The target is ferrous iron transport protein A from Bacillota; the sequence shown may be one domain of it.

Target sequence: MSIGQAAQLSKNIPQHIDKKGDSLLLDLKPGVESKITGIKTKDASIIKKMMAMGVLPGMSVTIIRKFPSVVFKVGNTTMAVDKAIAKCIEVKE

Starting minibinder: SNFPYLEMLKEFFEDPRYPIYRKVRESGKPTVVLFDKKKQLVTVKFFKSRAARRRFRRKNRDRYDFLVLGEDDLQ

Folding the sequences together gives this model.
């Protein structure tokens, strides 16, 4: 293993935090229900779009499908979004 | 300094059409919208009391930018 690979694996992420349930929405399989914990981005336009669509911390979310577009249900609302937006949603099972 | 657009999010917490409005109002709890500078994450946190919220904000001001919901922390 190269030194560069080891450095990248440890970079920006504490290695010994043993909390489960923090993951990205797009890492879950369709049909798995989770709760939104936050919106992982500095891009204010993405944050505003998510707020307007009702994609908010504390809401339940379930992926319906990932192709050809990401479709998910938040609360009682089903919506389709760009993958660039969907990948910013942090969740906890 | 503060996350530059955090204040712009206030309208979603003041308009009953948005689900977060109802979640915050129904809780009856002091609330903040925060940006976690370490995790790069926008989220919402609820507190048992205004004093608990103030204490949390003071202890964590270097890590988070805050938008306080409600009137007791607006100067």
């Amino acid at each position: 293993m190269s030194i560069g690979q080891a450095a990248q694996l440890s970079k920006n992420i504490p290695q010994h935090i043993d909390k489960k349930g923090d993951s990205l929405l797009l890492d879950l399989k369709p049909g798995v229900e989770s709760k939104i914990t936050g919106i992982k981005t500095k891009d204010a336009s993405i944050i505003k779009k998510m707020m307007a669509m009702g994609v908010l911390p504390g809401m339940s979310v379930t992926i319906i499908r990932k192709f050809p577009s990401v479709v998910f249900k938040v609360g009682n609302t089903t919506m389709a979004v760009d993958k660039a937006i969907a990948k910013c949603i942090e969740v906890k099972e | 300094s503060n996350f530059p657009y955090l204040e712009m999010l206030k309208e979603f917490f003041e308009d009953p059409r948005y689900p977060i409005y109802r979640k915050v109002r129904e809780s009856g709890k002091p609330t903040v919208v925060l940006f976690d500078k370490k995790k790069q994450l926008v989220t919402v946190k609820f507190f048992k009391s205004r004093a608990a919220r103030r204490r949390f904000r003071r202890k964590n001001r270097d890590r988070y930018d805050f938008l306080v919901l409600g009137e007791d922390d607006l100067q």

The target's site runs from a strand (T37 to K40) through a loop (T41 to D43) and a helical face (A44 to M53) to the stretch around L56 and P57. The binder pairs its second strand with the target's strand and sets two helices alongside. All structures and binding changes here are computed, not measured. Each design is compared with the parent, the best design so far, initially the starting minibinder.

## Design 1

The replacements are F to L at position 3, which packs on target K42 and I47, and Q to S at position 40, which touches target K42 and shares a backbone hydrogen bond with target T41. If they are introduced, predicted binding stays about the same, and the parent is kept.

Both packing contacts fade, but S40 keeps the backbone bond, which needs no particular side chain. A new hydrogen bond from binder Y5 to the target T41 backbone may compensate.

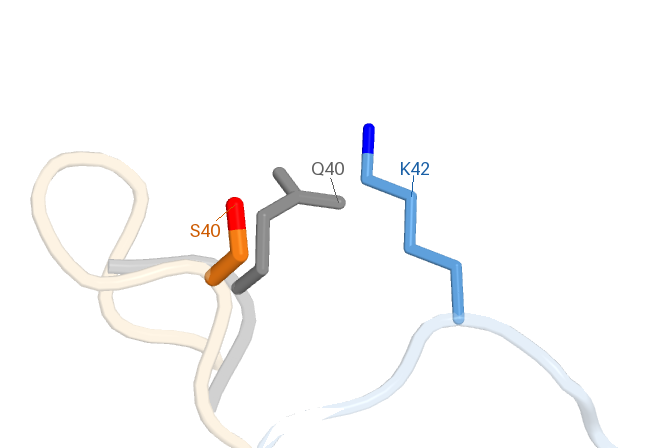
Q to S at position 40 beside target K42, with the old side chain gray, the new one orange and target residues blue. Each close-up shows one of several predicted models, with close polar atoms joined by dashes; the description keeps to bonds found in a majority of the models.

## Design 2

F to D at position 12 replaces a ring resting on target M51 and A52, and L to I at position 41 alters a contact with target G38, I39, K40 and E90. When introduced, the pair impairs predicted binding and is dropped.

No reliable pose emerges. A charge against a nonpolar patch is plausibly costly, though I41 may contribute.

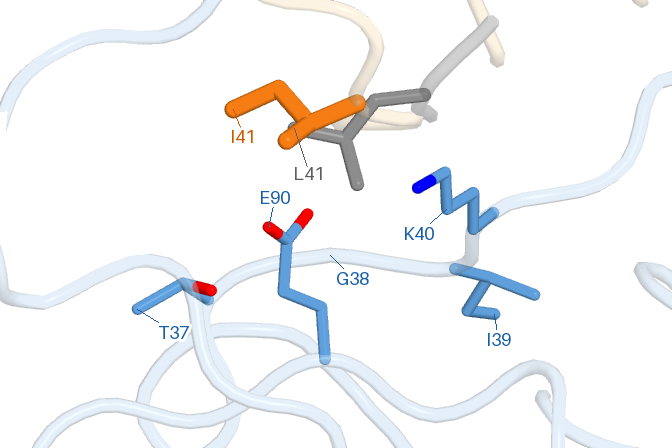
L to I at position 41, with target T37 to K40 and E90.

## Design 3

This design has I to T at position 20, which contacts target L56, and V to A at position 42, which pairs with the target I39 backbone and touches target I47. In silico, it should lower affinity, so the parent stands.

Its placement is uncertain. Both replacements remove nonpolar surface, which may loosen the packing.

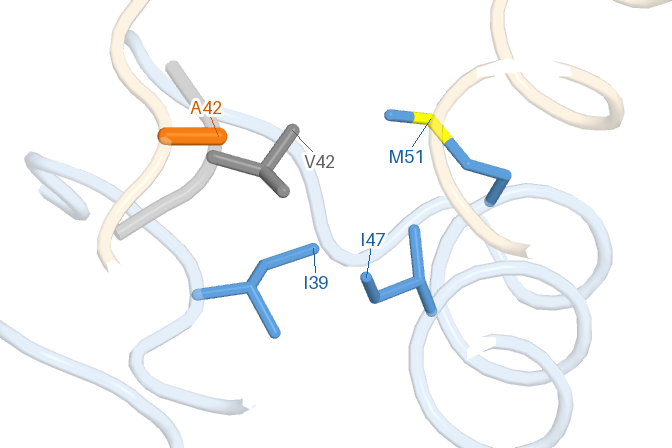
V to A at position 42, overlaid on the earlier pose near target I39, I47 and M51.

## Design 4

L to G at position 41 joins V to A at position 42, changing the strand residues that cover target G38 to K40, E90 and I47. Applied to the parent, they are predicted to be detrimental and are discarded.

The model finds no dependable arrangement. Glycine and alanine favor strands less than the residues they replace, so pairing may suffer along with packing.

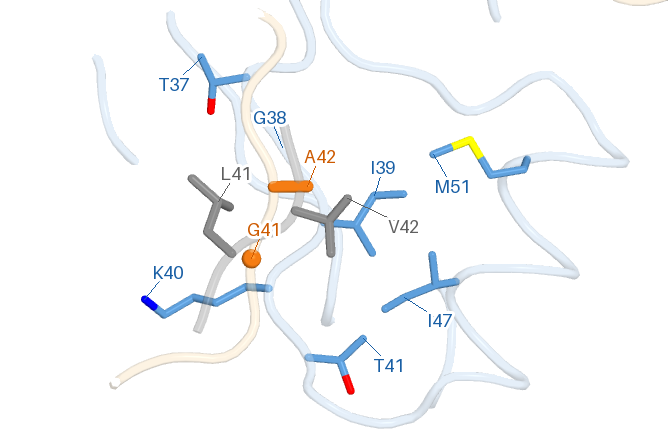
L to G at position 41 and V to A at position 42, overlaid on the earlier pose near target T37 to T41, I47 and M51.

## Design 5

This variant carries I to M at position 20, beside target L56, and T to N at position 43, which hydrogen-bonds to the target T37 backbone. It is predicted to be the weaker binder, and the parent remains.

The pose is unresolved. Asparagine suits strands less well than threonine, but its effect cannot be separated from that of M20.

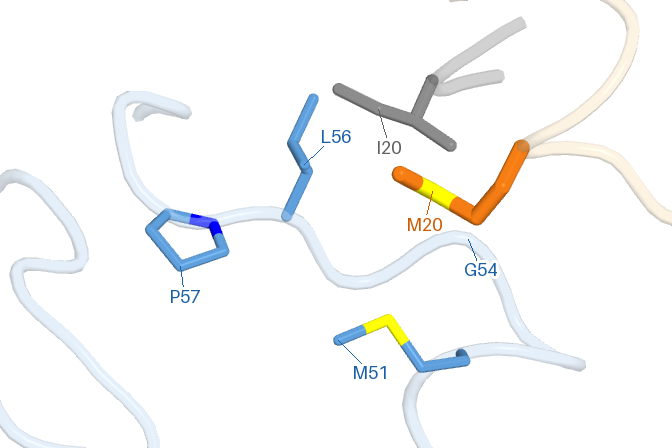
I to M at position 20, with target M51, G54, L56 and P57.

## Design 6

D to K at position 65 reverses a charge in the binder's third strand, where there is no lasting target contact. If it is introduced, binding is expected to weaken, so D65 stays.

No trustworthy complex results, and the contacts do not explain the loss.

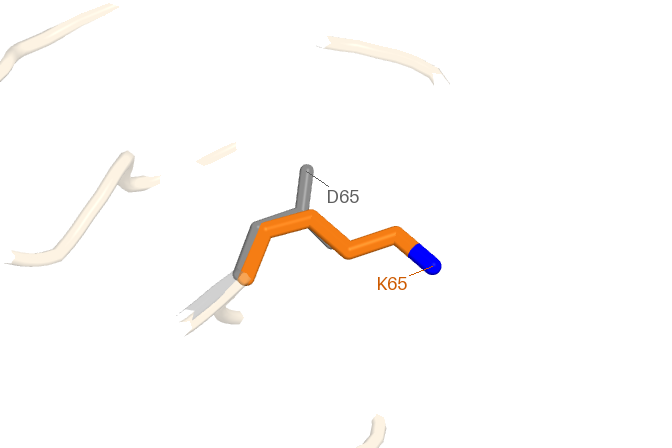
D to K at position 65, overlaid on the earlier pose, with no target residue close enough to draw.

## Design 7

L to F at position 9 changes a first-helix residue that packs against target I47. When introduced, it impairs modelled binding and is rejected.

The binder has no well-defined placement. This spot probably depends on leucine's shape as well as its nonpolar character.

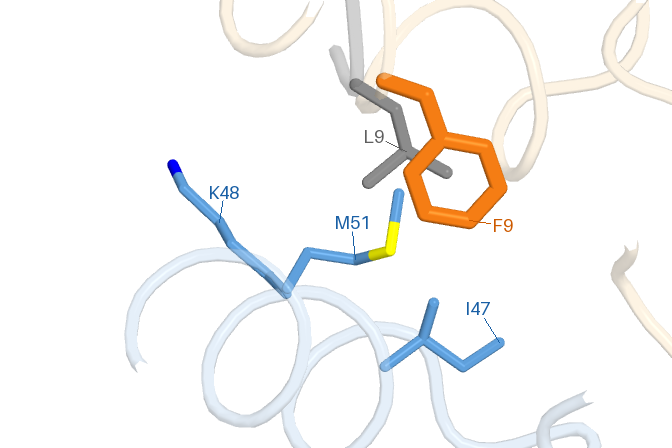
L to F at position 9, with target I47, K48 and M51.

## Design 8

Y to Q at position 5 and L to K at position 9 replace the residues lying on target A44 and I47, respectively. In silico, they should reduce affinity, and neither is kept.

The docking is unreliable. A charge facing target I47 is a likely burden, although Q5 is not tested alone.

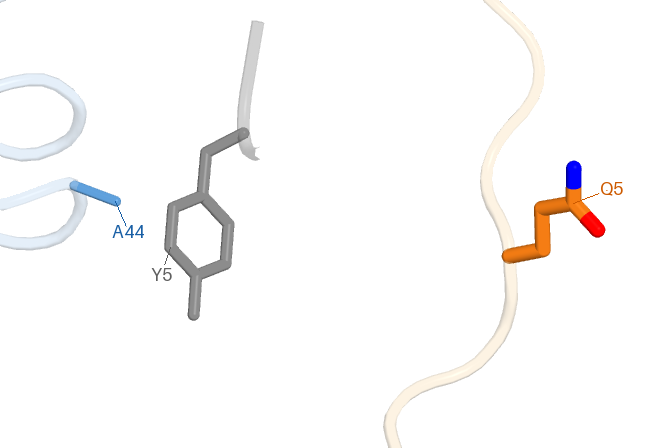
Y to Q at position 5, overlaid on the earlier pose near target A44.

## Design 9

The replacements are Y to H at position 5, beside target A44; Q to R at position 40, beside target T41 and K42; and V to L at position 42, beside target I39 and I47. Together they are predicted to be roughly neutral, leaving the parent in place.

The pose is too uncertain to read, so this is weak evidence of tolerance.

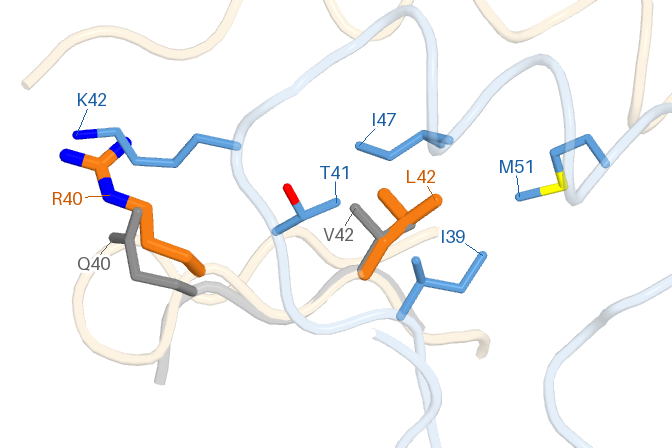
V to L at position 42 and Q to R at position 40, overlaid on the earlier pose near target I39, T41, K42, I47 and M51.

## Design 10

This variant combines L to I at position 9, on target I47, with F to Y at position 12, on target M51 and A52. It is computed to bind more weakly and is set aside.

No convincing pose forms. Isoleucine branches close to the helix backbone and tyrosine adds a hydroxyl; either might disturb a close nonpolar fit.

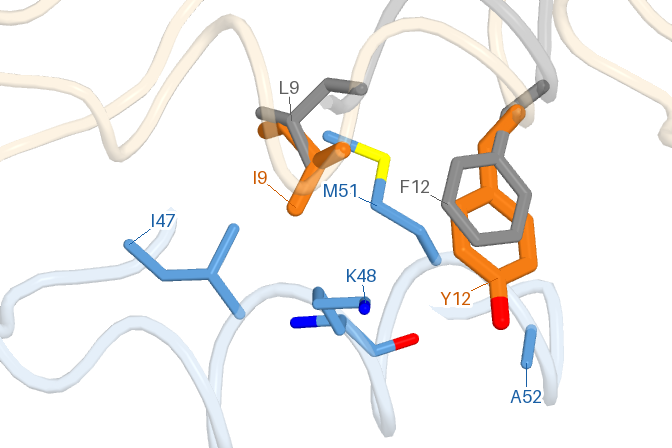
F to Y at position 12 and L to I at position 9, overlaid on the earlier pose near target I47, K48, M51 and A52.

## Design 11

Y to H at position 18 and I to L at position 20 alter contacts with target A52 and L56, respectively. If both are introduced, predicted binding changes little, and the parent is retained.

H18 trades its packing for a hydrogen bond to the target M51 backbone, while L20 still meets target L56. The exchanges appear about even.

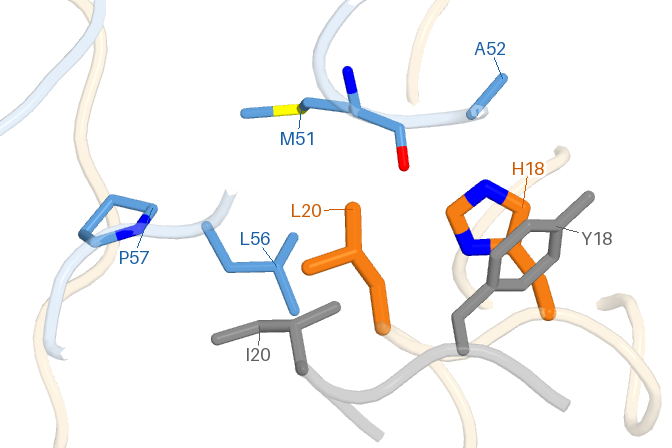
Y to H at position 18 and I to L at position 20, with target M51, A52, L56 and P57.

## Design 12

K to Y at position 23 changes a second-helix residue that grazes target P57 and G58, and E to A at position 71 changes a loop residue with no persistent target contact. When introduced, they improve predicted binding, and this design becomes the parent.

Y23 packs on target L56 and P57 and hydrogen-bonds to the P57 backbone, while A71 stays clear of the interface. The ring is the likelier contributor, though the pair is tested together.

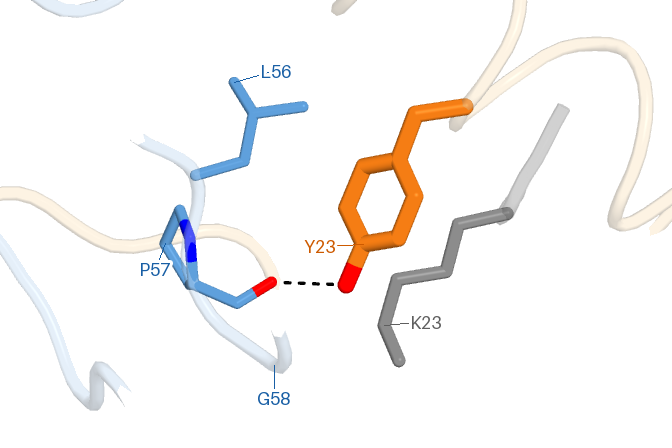
K to Y at position 23, with target L56, P57 and G58.

## Design 13

This design has F to V at position 35, which leans on target K42, and V to F at position 42, next to target I39 and I47. In silico, affinity should fall, so the parent holds.

The complex is poorly defined. V35 may fall short of the target, or F42 may crowd the paired strands.

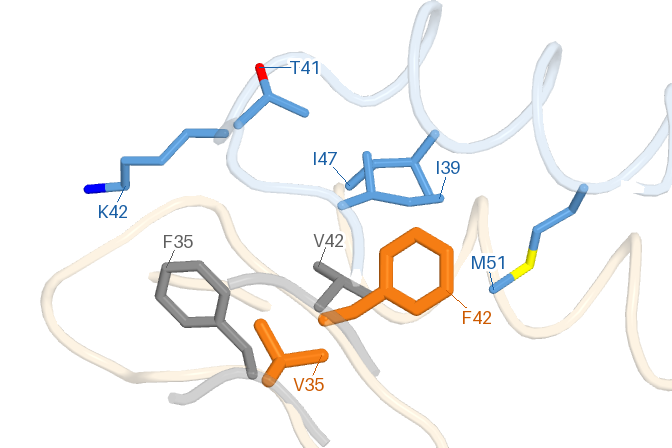
V to F at position 42 and F to V at position 35, overlaid on the earlier pose near target I39, T41, K42, I47 and M51.

## Design 14

The replacements are F to W at position 3, on target K42; I to V at position 20, on target L56; and K to A at position 39, which salt-bridges target E90 and makes a backbone hydrogen bond with target K40. They are predicted to be detrimental and are not carried forward.

No pose can be trusted. Alanine cannot form the salt bridge, but the other replacements may share responsibility.

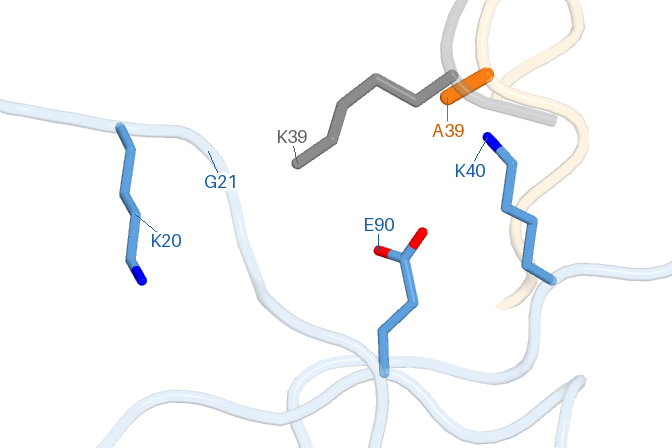
K to A at position 39, with target K20, G21, K40 and E90.

## Design 15

This variant carries only F to M at position 12, where the parent's ring lies against target K48 and A52. It is predicted to be by far the stronger binder and becomes the parent.

M12 packs on target K48 and M51, while binder P19 gains target A52 and binder Y23 gains target M59. A flexible nonpolar chain probably lets both helices settle better than a rigid ring does.

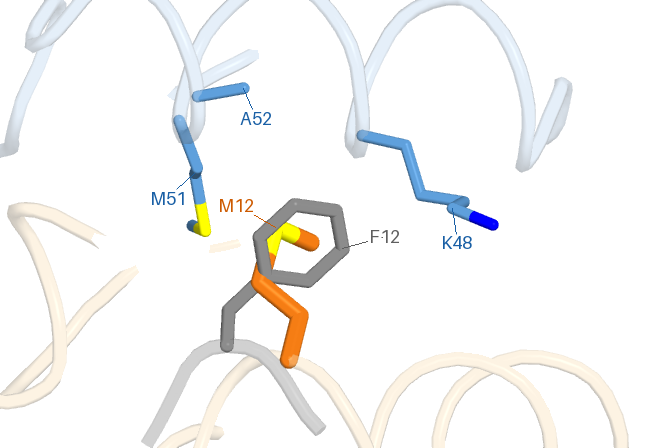
F to M at position 12, with target K48, M51 and A52.

## Design 16

Y to K at position 5 removes a ring that packs on target K42, A44 and I47 and hydrogen-bonds to the target T41 backbone. P to E at position 19 alters a contact with target A52 and G54. If both are introduced, predicted binding weakens sharply, and they are dropped.

K5 only brushes target A44, and E19 retains just target G54. Binder I20 gains target M51, but binder F13 loses it and binder Y23 loses target M59. Charges may suit these largely nonpolar surfaces poorly.

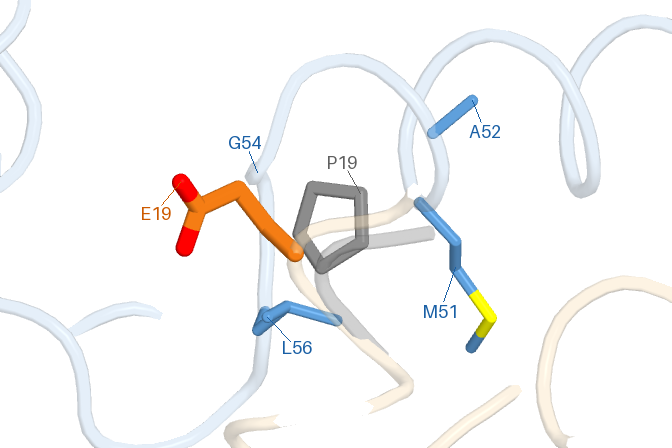
P to E at position 19, with target M51, A52, G54 and L56.

## Design 17

Y to R at position 23 replaces the ring that covers target L56, P57 and M59 and hydrogen-bonds to the P57 backbone. When introduced, it greatly impairs predicted binding, so Y23 stays.

R23 keeps the hydrogen bond but packs only on target G58, and binder M8 gains target A44. This single replacement suggests that tyrosine's value lies largely in its packing.

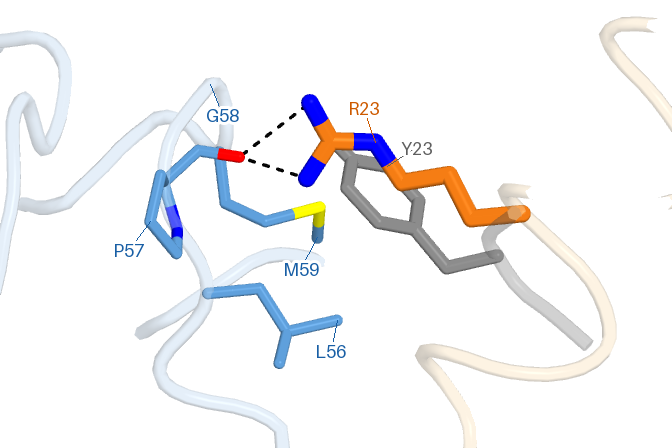
Y to R at position 23, with target L56 to M59.

## Design 18

K to R at position 39 changes a residue that salt-bridges target D22 and E90 and makes a backbone bond with target K40. V to M at position 44 lengthens one touching target P57. In silico, the pair should raise affinity, and it passes into the parent.

R39 keeps target E90 and K40 but loses D22. M44 reaches target M51 as well as P57, and binder L9 also gains M51, although binder Y5, F13 and Y23 each shed a contact. Better cover of target M51 may explain the gain, but neither replacement is isolated.

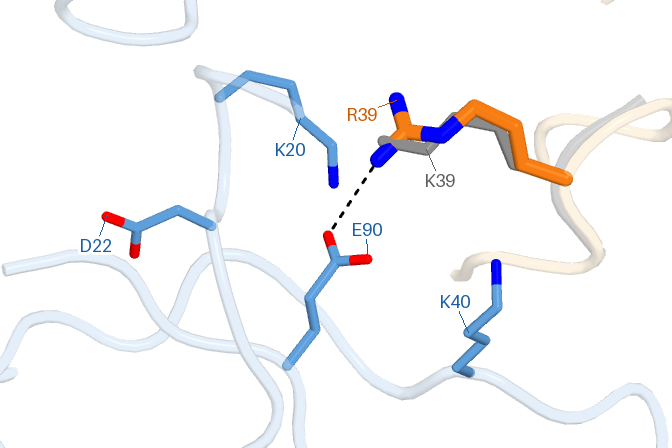
K to R at position 39, with target K20, D22, K40 and E90.

## Design 19

The replacements are Y to G at position 5, on target A44 and I47; Q to F at position 40, on target T41 and K42; and L to V at position 41, on target G38 to K40 and E90. Applied to the parent, they are predicted to be beneficial and are kept.

G5 makes only glancing contact, but binder F3 now packs on target K42, A44 and I47, perhaps using the vacated space. F40 preserves the backbone bond and packing, and V41 touches only target G38 and K40. Binder I20 loses target L56. Phenylalanine and valine both favor strands, which may help, though individual contributions are unknown.

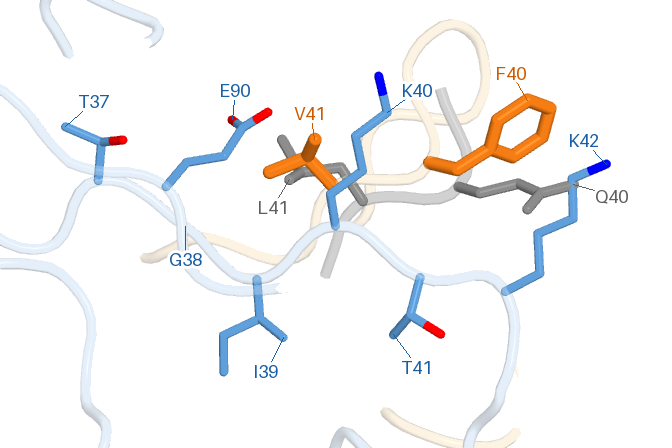
L to V at position 41 and Q to F at position 40, with target T37 to K42 and E90.

## What the predictions favor

Design 19 is the best overall, with a confidently modelled interface and far better predicted binding than the start. It carries G5, M12, Y23, R39, F40, V41, M44 and A71.

Final sequence: SNFPGLEMLKEMFEDPRYPIYRYVRESGKPTVVLFDKKRFVVTMKFFKSRAARRRFRRKNRDRYDFLVLGADDLQ

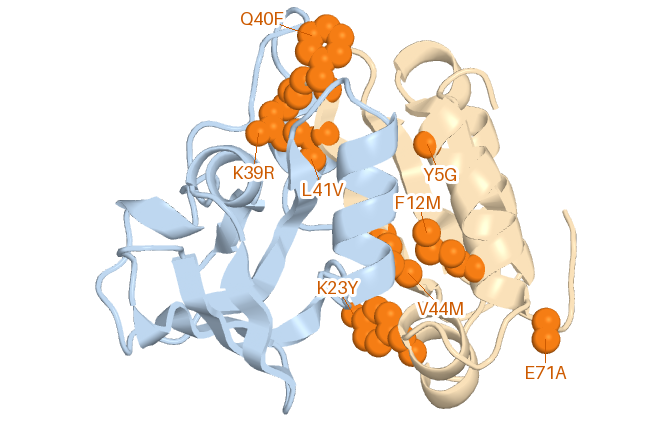
The final complex, with the target pale blue, the binder pale orange and side chains that differ from the start as orange spheres.

The predictions favor a binder strand hydrogen-bonded to the target backbone, with binder positions 40, 42 and 43 meeting target T41, I39 and T37. Strand-friendly side chains suit it, including a compact valine at 42. Beside it, they favor a positive residue at binder position 39 for target E90 and methionine at 44 against target P57, though both arrive together.

The target's helical face calls for well-fitted nonpolar side chains, supplied by binder F3, M8, L9 and M12, with binder Y18 and P19 covering target A52 and G54. Binder position 5 need not be large when F3 covers its patch. The clearest predicted preferences are flexible methionine at 12 and tyrosine at 23, whose ring covers target L56 and M59 while its hydroxyl can bond to the P57 backbone.

The predictions argue against phenylalanine at binder position 9, arginine at 23 and, for unclear reasons, lysine at 65. Less certainly, since the evidence comes from combined replacements, they disfavor charges at 5, 9, 12 and 19, glycine at 41, and alanine or phenylalanine at 42.